Fitting a nanobody to a Cupriavidus binding protein

An exposed protein strand poses an awkward chemical problem. Its backbone offers hydrogen bonds that water already satisfies, while its side chains mix greasy and polar groups. Our target, a tripartite tricarboxylate transporter substrate binding protein from Cupriavidus, presents such a strand amid loops and helices. The binder is a 114-residue nanobody, numbered sequentially rather than by an antibody scheme. All structures and binding effects here come from computation, not measurement.

The target sequence: MGYANNVTLAINKSTFRKLSYRPDNFVPVVLLFKVPNVIAVNNDLPVKTFAELLRYVNDHPGKVTFASPGQGTSGHLTGQLLADRARLTWMHVGYKGSPQAATDVMGGQVNVLIDNMPTILPLIKAGKLRALAVTSLNRSPMLPDLPTIAESGVPGFEGVAWGGLVAPGGTSSDTVARLNAAFNQSLANPALKAKFAALGAEAVGGTPQALSAFAARETVKWAEVVKQAGIEPQ

The starting nanobody: QVQLVETGGGLVQPGGSLRLSCTASGFTFSSKFMTWYRQAPGKQRELVAVIKRNGDYSNYTDSVRGRFTISRDNTKNMVYLQMNSLKPEDTAVYYCNVNNSDSWGQGTQVTVSS

In the starting model, the binder's CDR2 loop lies along target strand residues Met91 to Gly94 and reaches Asp104 on a helix. CDR1 meets target Gln109, while CDR3 and the framework touch nearby loops. Each round is compared with the parent sequence, the best design so far.

As far as predicted binding goes, R53H/S101W is strongly detrimental. Arg53 in CDR2 forms a salt bridge with target Asp104, which the shorter, mostly uncharged histidine only grazes. In CDR3, position 101 loses its backbone hydrogen bond to target Lys63. Either loss could matter.

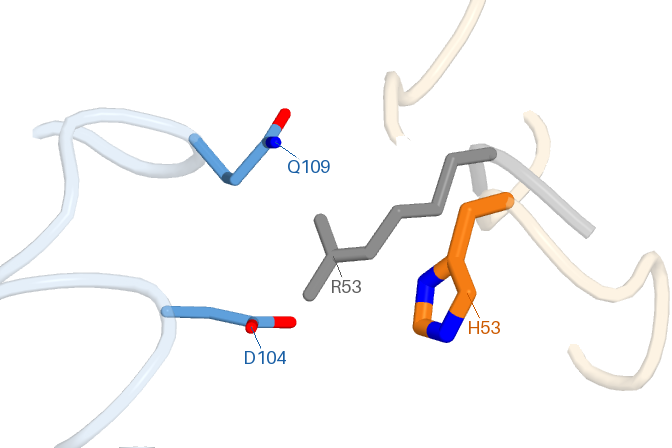
R53H near target Asp104 and Gln109, with the old side chain gray, the new one orange and target residues blue. Here and below, any dashes link polar atoms that lie close in one sampled model; some don't hold up in repeat predictions, and the text doesn't count them.

Here is the call for K32L/N100E: predicted binding is sharply down. CDR1 position 32 only brushes target Gln109 with either side chain. In CDR3, glutamate trades Asn100's hydrogen bonds to target Asn111 and the Gly108 backbone for one to Gln109, perhaps too little to pay for bringing in a charge.

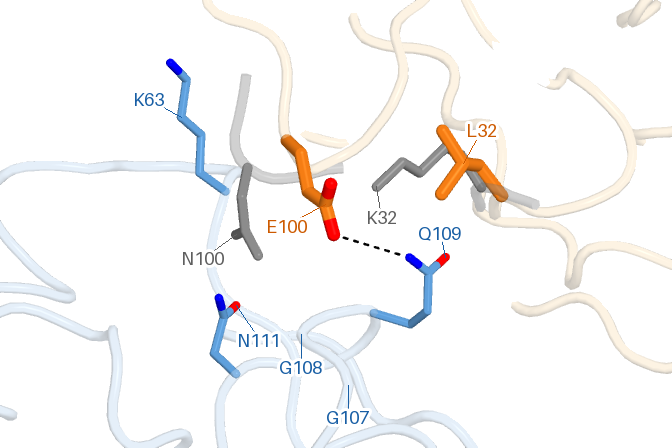
K32L/N100E near target Gly108, Gln109 and Asn111.

In the modelled complex, F33N/N100H is an affinity-neutral change. Asn33 in CDR1 gives up phenylalanine's packing against target Gln109 and Val110 but retains the backbone hydrogen bond to Gln109. His100 bonds to and rests against target Asn111. The phenyl ring seems dispensable, though gains may offset losses. The parent sequence stays.

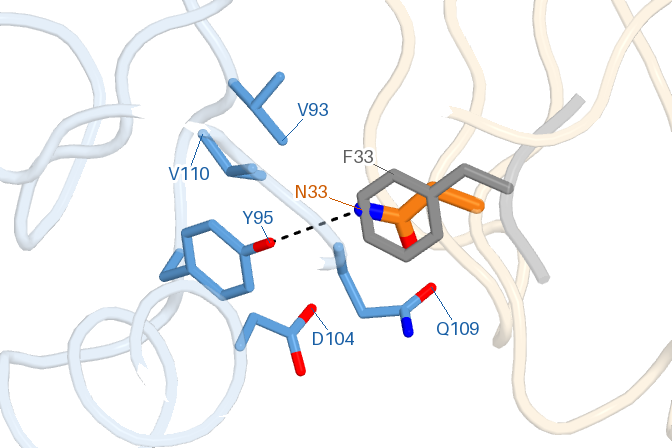
F33N near target Gln109 and Val110.

For predicted binding, K52R/N100V is very detrimental. Arginine preserves what Lys52 does in CDR2, lying against target Val93 and Tyr95 and hydrogen bonding to the Gly94 backbone. Val100 makes no lasting contact, and binder Phe33 loses its backbone bond to target Gln109, which may contribute.

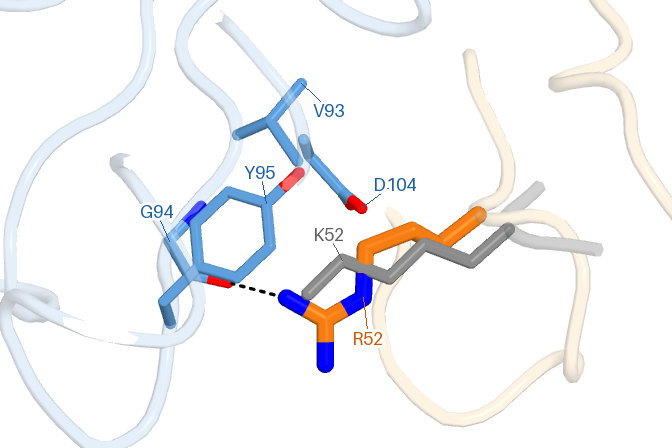
K52R beside target Val93, Gly94 and Tyr95.

The call for K52R/Y57L is that modelled binding falls steeply. Tyr57 in the parent's CDR2 covers target Val93 and Gly94 and hydrogen bonds to the backbone of His92 and Gly94. Leucine has neither ring nor hydroxyl, a plausible cost, but the variant cannot be placed reliably enough to read its contacts.

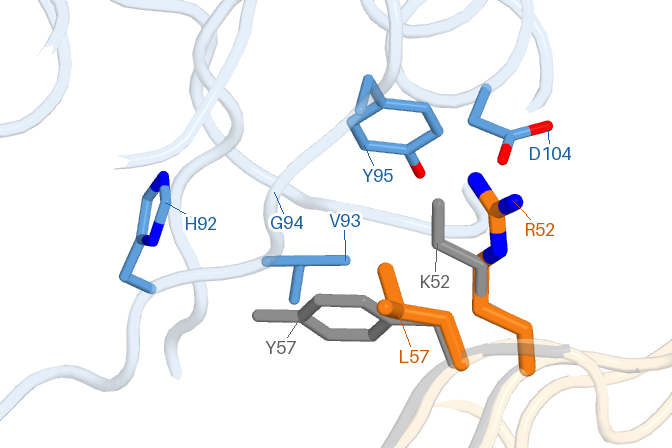
K52R/Y57L laid onto the parent's pose, near target His92 to Tyr95.

K52V/D102E is predicted to reduce affinity. The short Val52 only skims the target strand, and CDR3 position 102 loses its salt bridge to target Lys63 despite keeping its charge. A new salt bridge between binder Asp56 and target Lys96 apparently does not compensate.

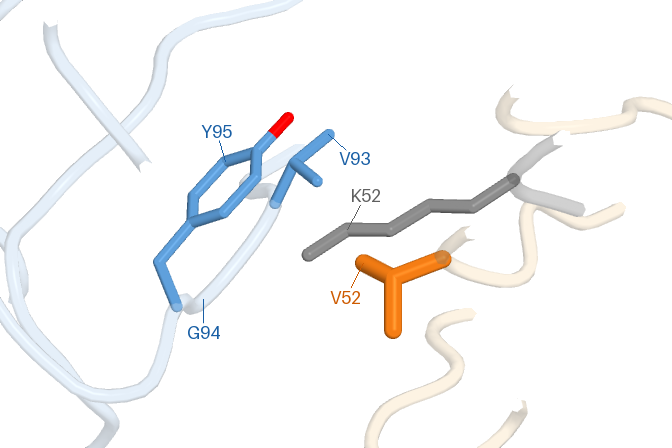
K52V beside target Val93, Gly94 and Tyr95.

Where computed binding is concerned, S31Q/K52I is detrimental. In CDR1, position 31 goes from a glancing contact with target Gln109 to a backbone hydrogen bond. Ile52 still leans on target Tyr95 but loses Val93, and both it and binder Tyr57 lose their bonds to Gly94, possibly outweighing that gain.

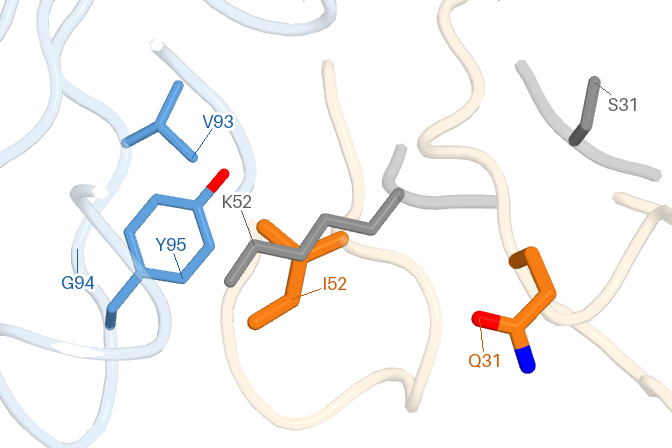
S31Q/K52I with target Val93, Gly94 and Tyr95.

For V50L/N59D, both in CDR2, the prediction is that binding is down. Leu50 extends valine's contact with target Met91 to Val93. But Asp59 largely abandons the packing on Met91 and the hydrogen bond to the His92 backbone that asparagine provides. Aspartate cannot donate a hydrogen bond from its charged side chain, which may be the trouble.

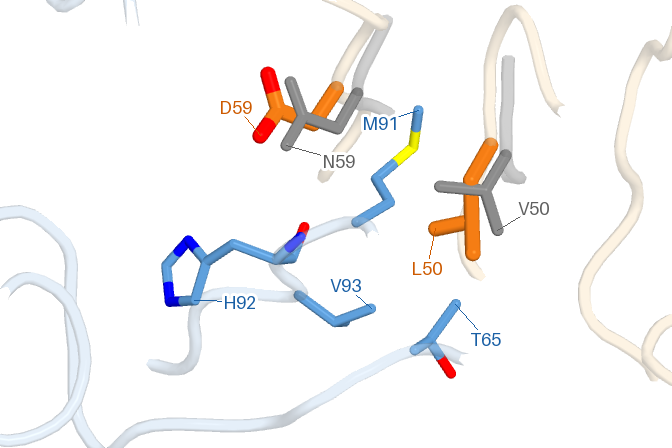
V50L/N59D near target Met91, His92 and Val93.

Y57W/N59V is a strongly affinity-reducing change in the model, and no trustworthy pose emerges. It removes both the tyrosine hydroxyl and the asparagine amide from beside the target strand, so a poorer match to that backbone is a reasonable guess.

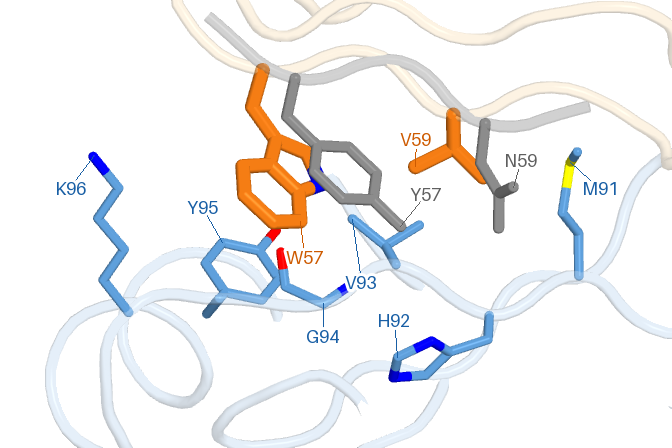
Y57W/N59V along target Met91 to Lys96.

As for predicted binding, Y57G/N100W is detrimental. Neither new residue holds on to the target. Glycine gives up Tyr57's packing and bonds along the strand, and tryptophan, for all its surface, replaces neither of Asn100's hydrogen bonds.

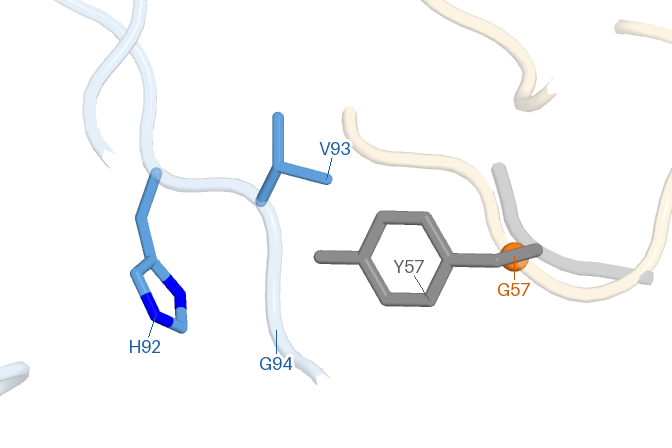
Y57G beside target His92, Val93 and Gly94.

The computed verdict on K32R/K52G is that binding is down. Arg32, like lysine, hardly meets target Gln109, and Gly52 forfeits lysine's contacts with the strand. Binder Asn100 gains a hydrogen bond to the target Gln109 backbone, while Phe33 loses its own bond to that residue.

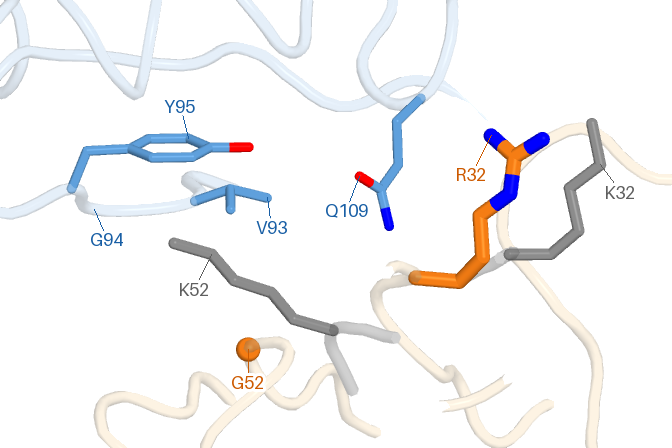
K32R/K52G near target Val93, Gly94, Tyr95 and Gln109.

F33I/N100P is predicted to enhance affinity, and becomes the parent sequence. Ile33 keeps the backbone bond and packing at target Gln109 but lets go of Val110. Pro100 sheds asparagine's hydrogen bonds and just grazes target Gly108, while binder Val50 gains contact with target Val93. The contacts hardly explain the improvement, though proline may stiffen CDR3 in a useful shape.

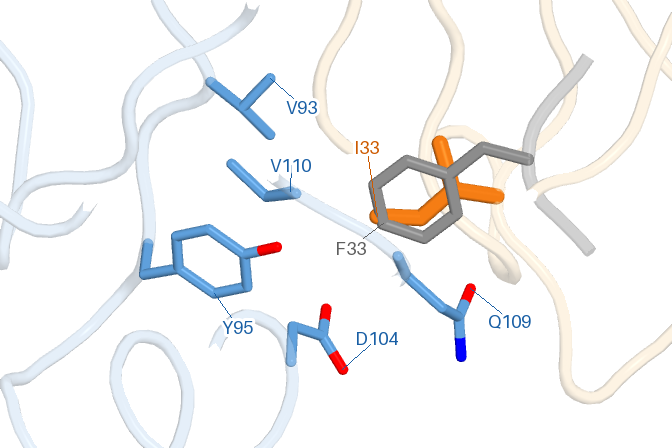
F33I near target Val93, Gln109 and Val110.

In terms of modelled binding, I33E/N59E is severely detrimental, leaving no dependable pose. It puts carboxylates where isoleucine packs against target Gln109 and asparagine meets Met91 and His92. Stripping water from those charges is probably costly.

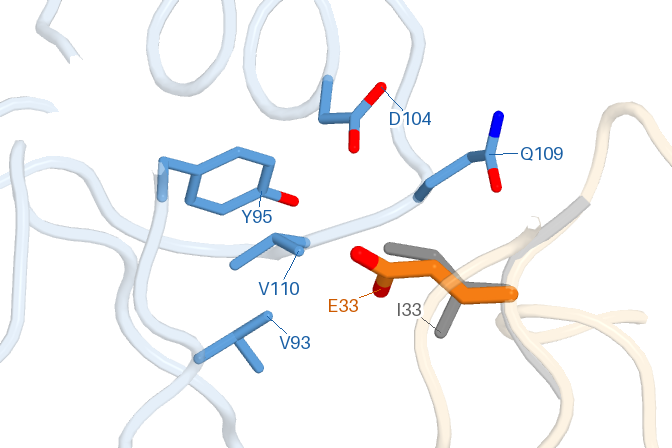
I33E laid onto the parent's pose, near target Asp104, Gln109 and Val110.

Here is the call for K32R/R53Y: predicted binding is up, and both mutations carry forward. Arg32 remains at the fringe of target Gln109. Tyr53 exchanges the salt bridge with target Asp104 for hydrogen bonds to both Asp104 and Gln100 on the helix. Considering histidine's earlier showing, reach and hydrogen bonding may matter more here than charge, though neither mutation is tested alone.

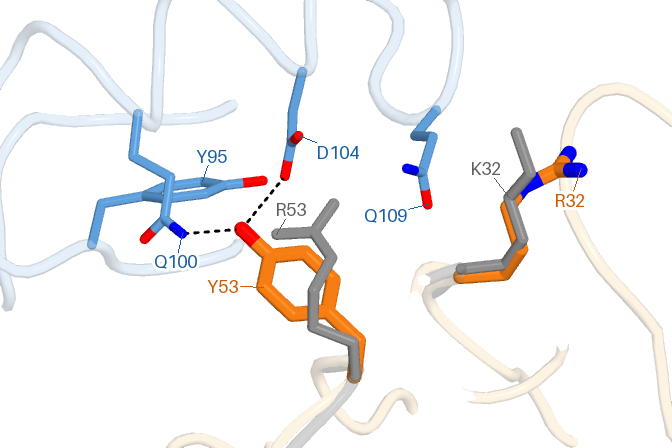
K32R/R53Y near target Gln100, Asp104 and Gln109.

K52W/N59Q is computed to reduce affinity greatly, and the variant's placement is uncertain. Tryptophan may crowd the space lysine occupies over target Val93 and Tyr95. Glutamine keeps the amide at position 59, but its extra carbon could misalign it with the target His92 backbone.

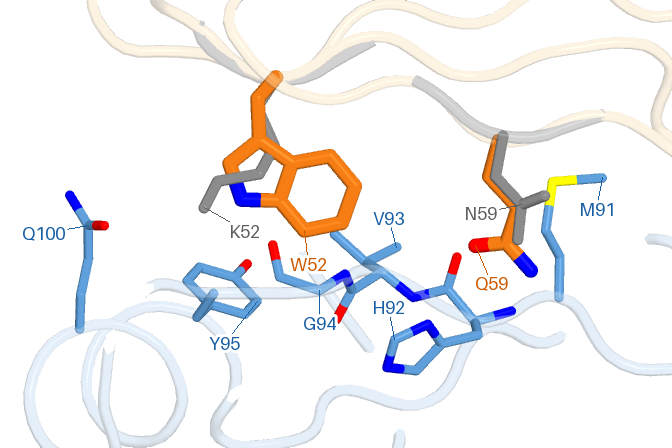
K52W/N59Q laid onto the parent's pose, along target Met91 to Tyr95.

As far as predicted binding goes, K52G/N99P is beneficial, and both mutations are kept. Gly52 again loses lysine's strand contacts, while Pro99 in CDR3 rests on target Gln109 as asparagine did. Binder Arg32 now hydrogen bonds to and packs against Gln109, and Asp56 gains contact with target Lys96. Binder Ser31 loses its bond to Gln109, and two framework contacts go. Since K52G also appears in an earlier losing pair, its effect may depend on its neighbours, or the proline may outweigh its cost.

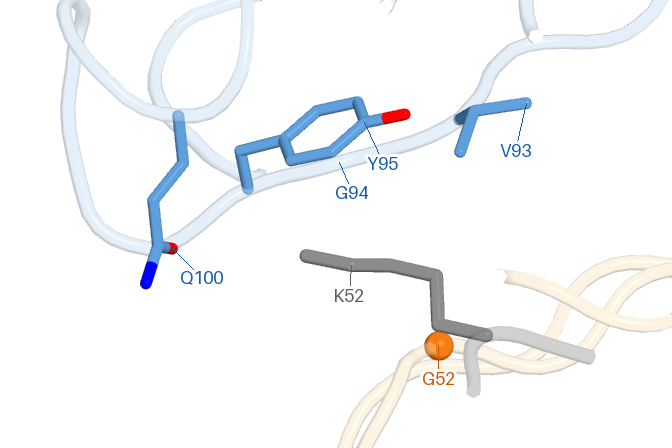
K52G near target Val93, Gly94 and Tyr95.

This is the best design overall. It carries K32R/F33I/K52G/R53Y/N99P/N100P, has a confidently modelled interface and is predicted to bind far better than the start.

Its sequence: QVQLVETGGGLVQPGGSLRLSCTASGFTFSSRIMTWYRQAPGKQRELVAVIGYNGDYSNYTDSVRGRFTISRDNTKNMVYLQMNSLKPEDTAVYYCNVPPSDSWGQGTQVTVSS

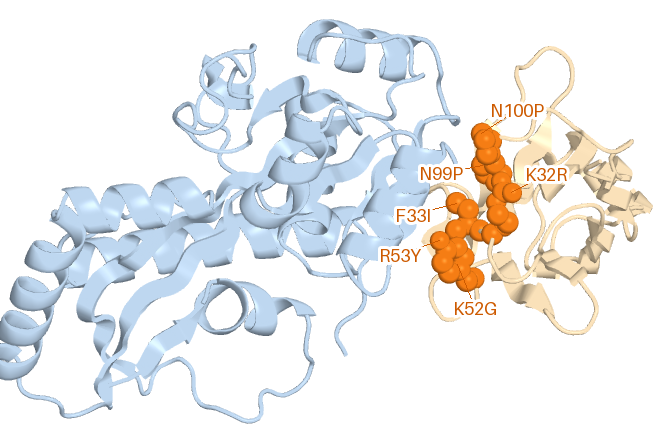
The final complex, with the target pale blue, the binder pale orange and the changed side chains as orange spheres.

What does this target want? Along its strand, the predictions favor Tyr57 and Asn59 for hydrogen bonds to the His92 backbone, with nonpolar Leu47 and Val50 covering Met91. Every pair that replaces Tyr57 or Asn59 fares worse. Target Asp104 seems to suit a long hydrogen bond donor at position 53, such as tyrosine, and target Lys96 pairs with binder Asp56. Around target Gln109, the predictions favor Arg32, a compact hydrophobic residue at 33 with its backbone bond intact, and prolines at 99 and 100. Position 52 can be glycine in that setting.

The models argue against acidic residues at binder positions 33, 59 and 100, and against arginine or tryptophan at 52. Because every round changes two residues, these preferences are inferences from pairs.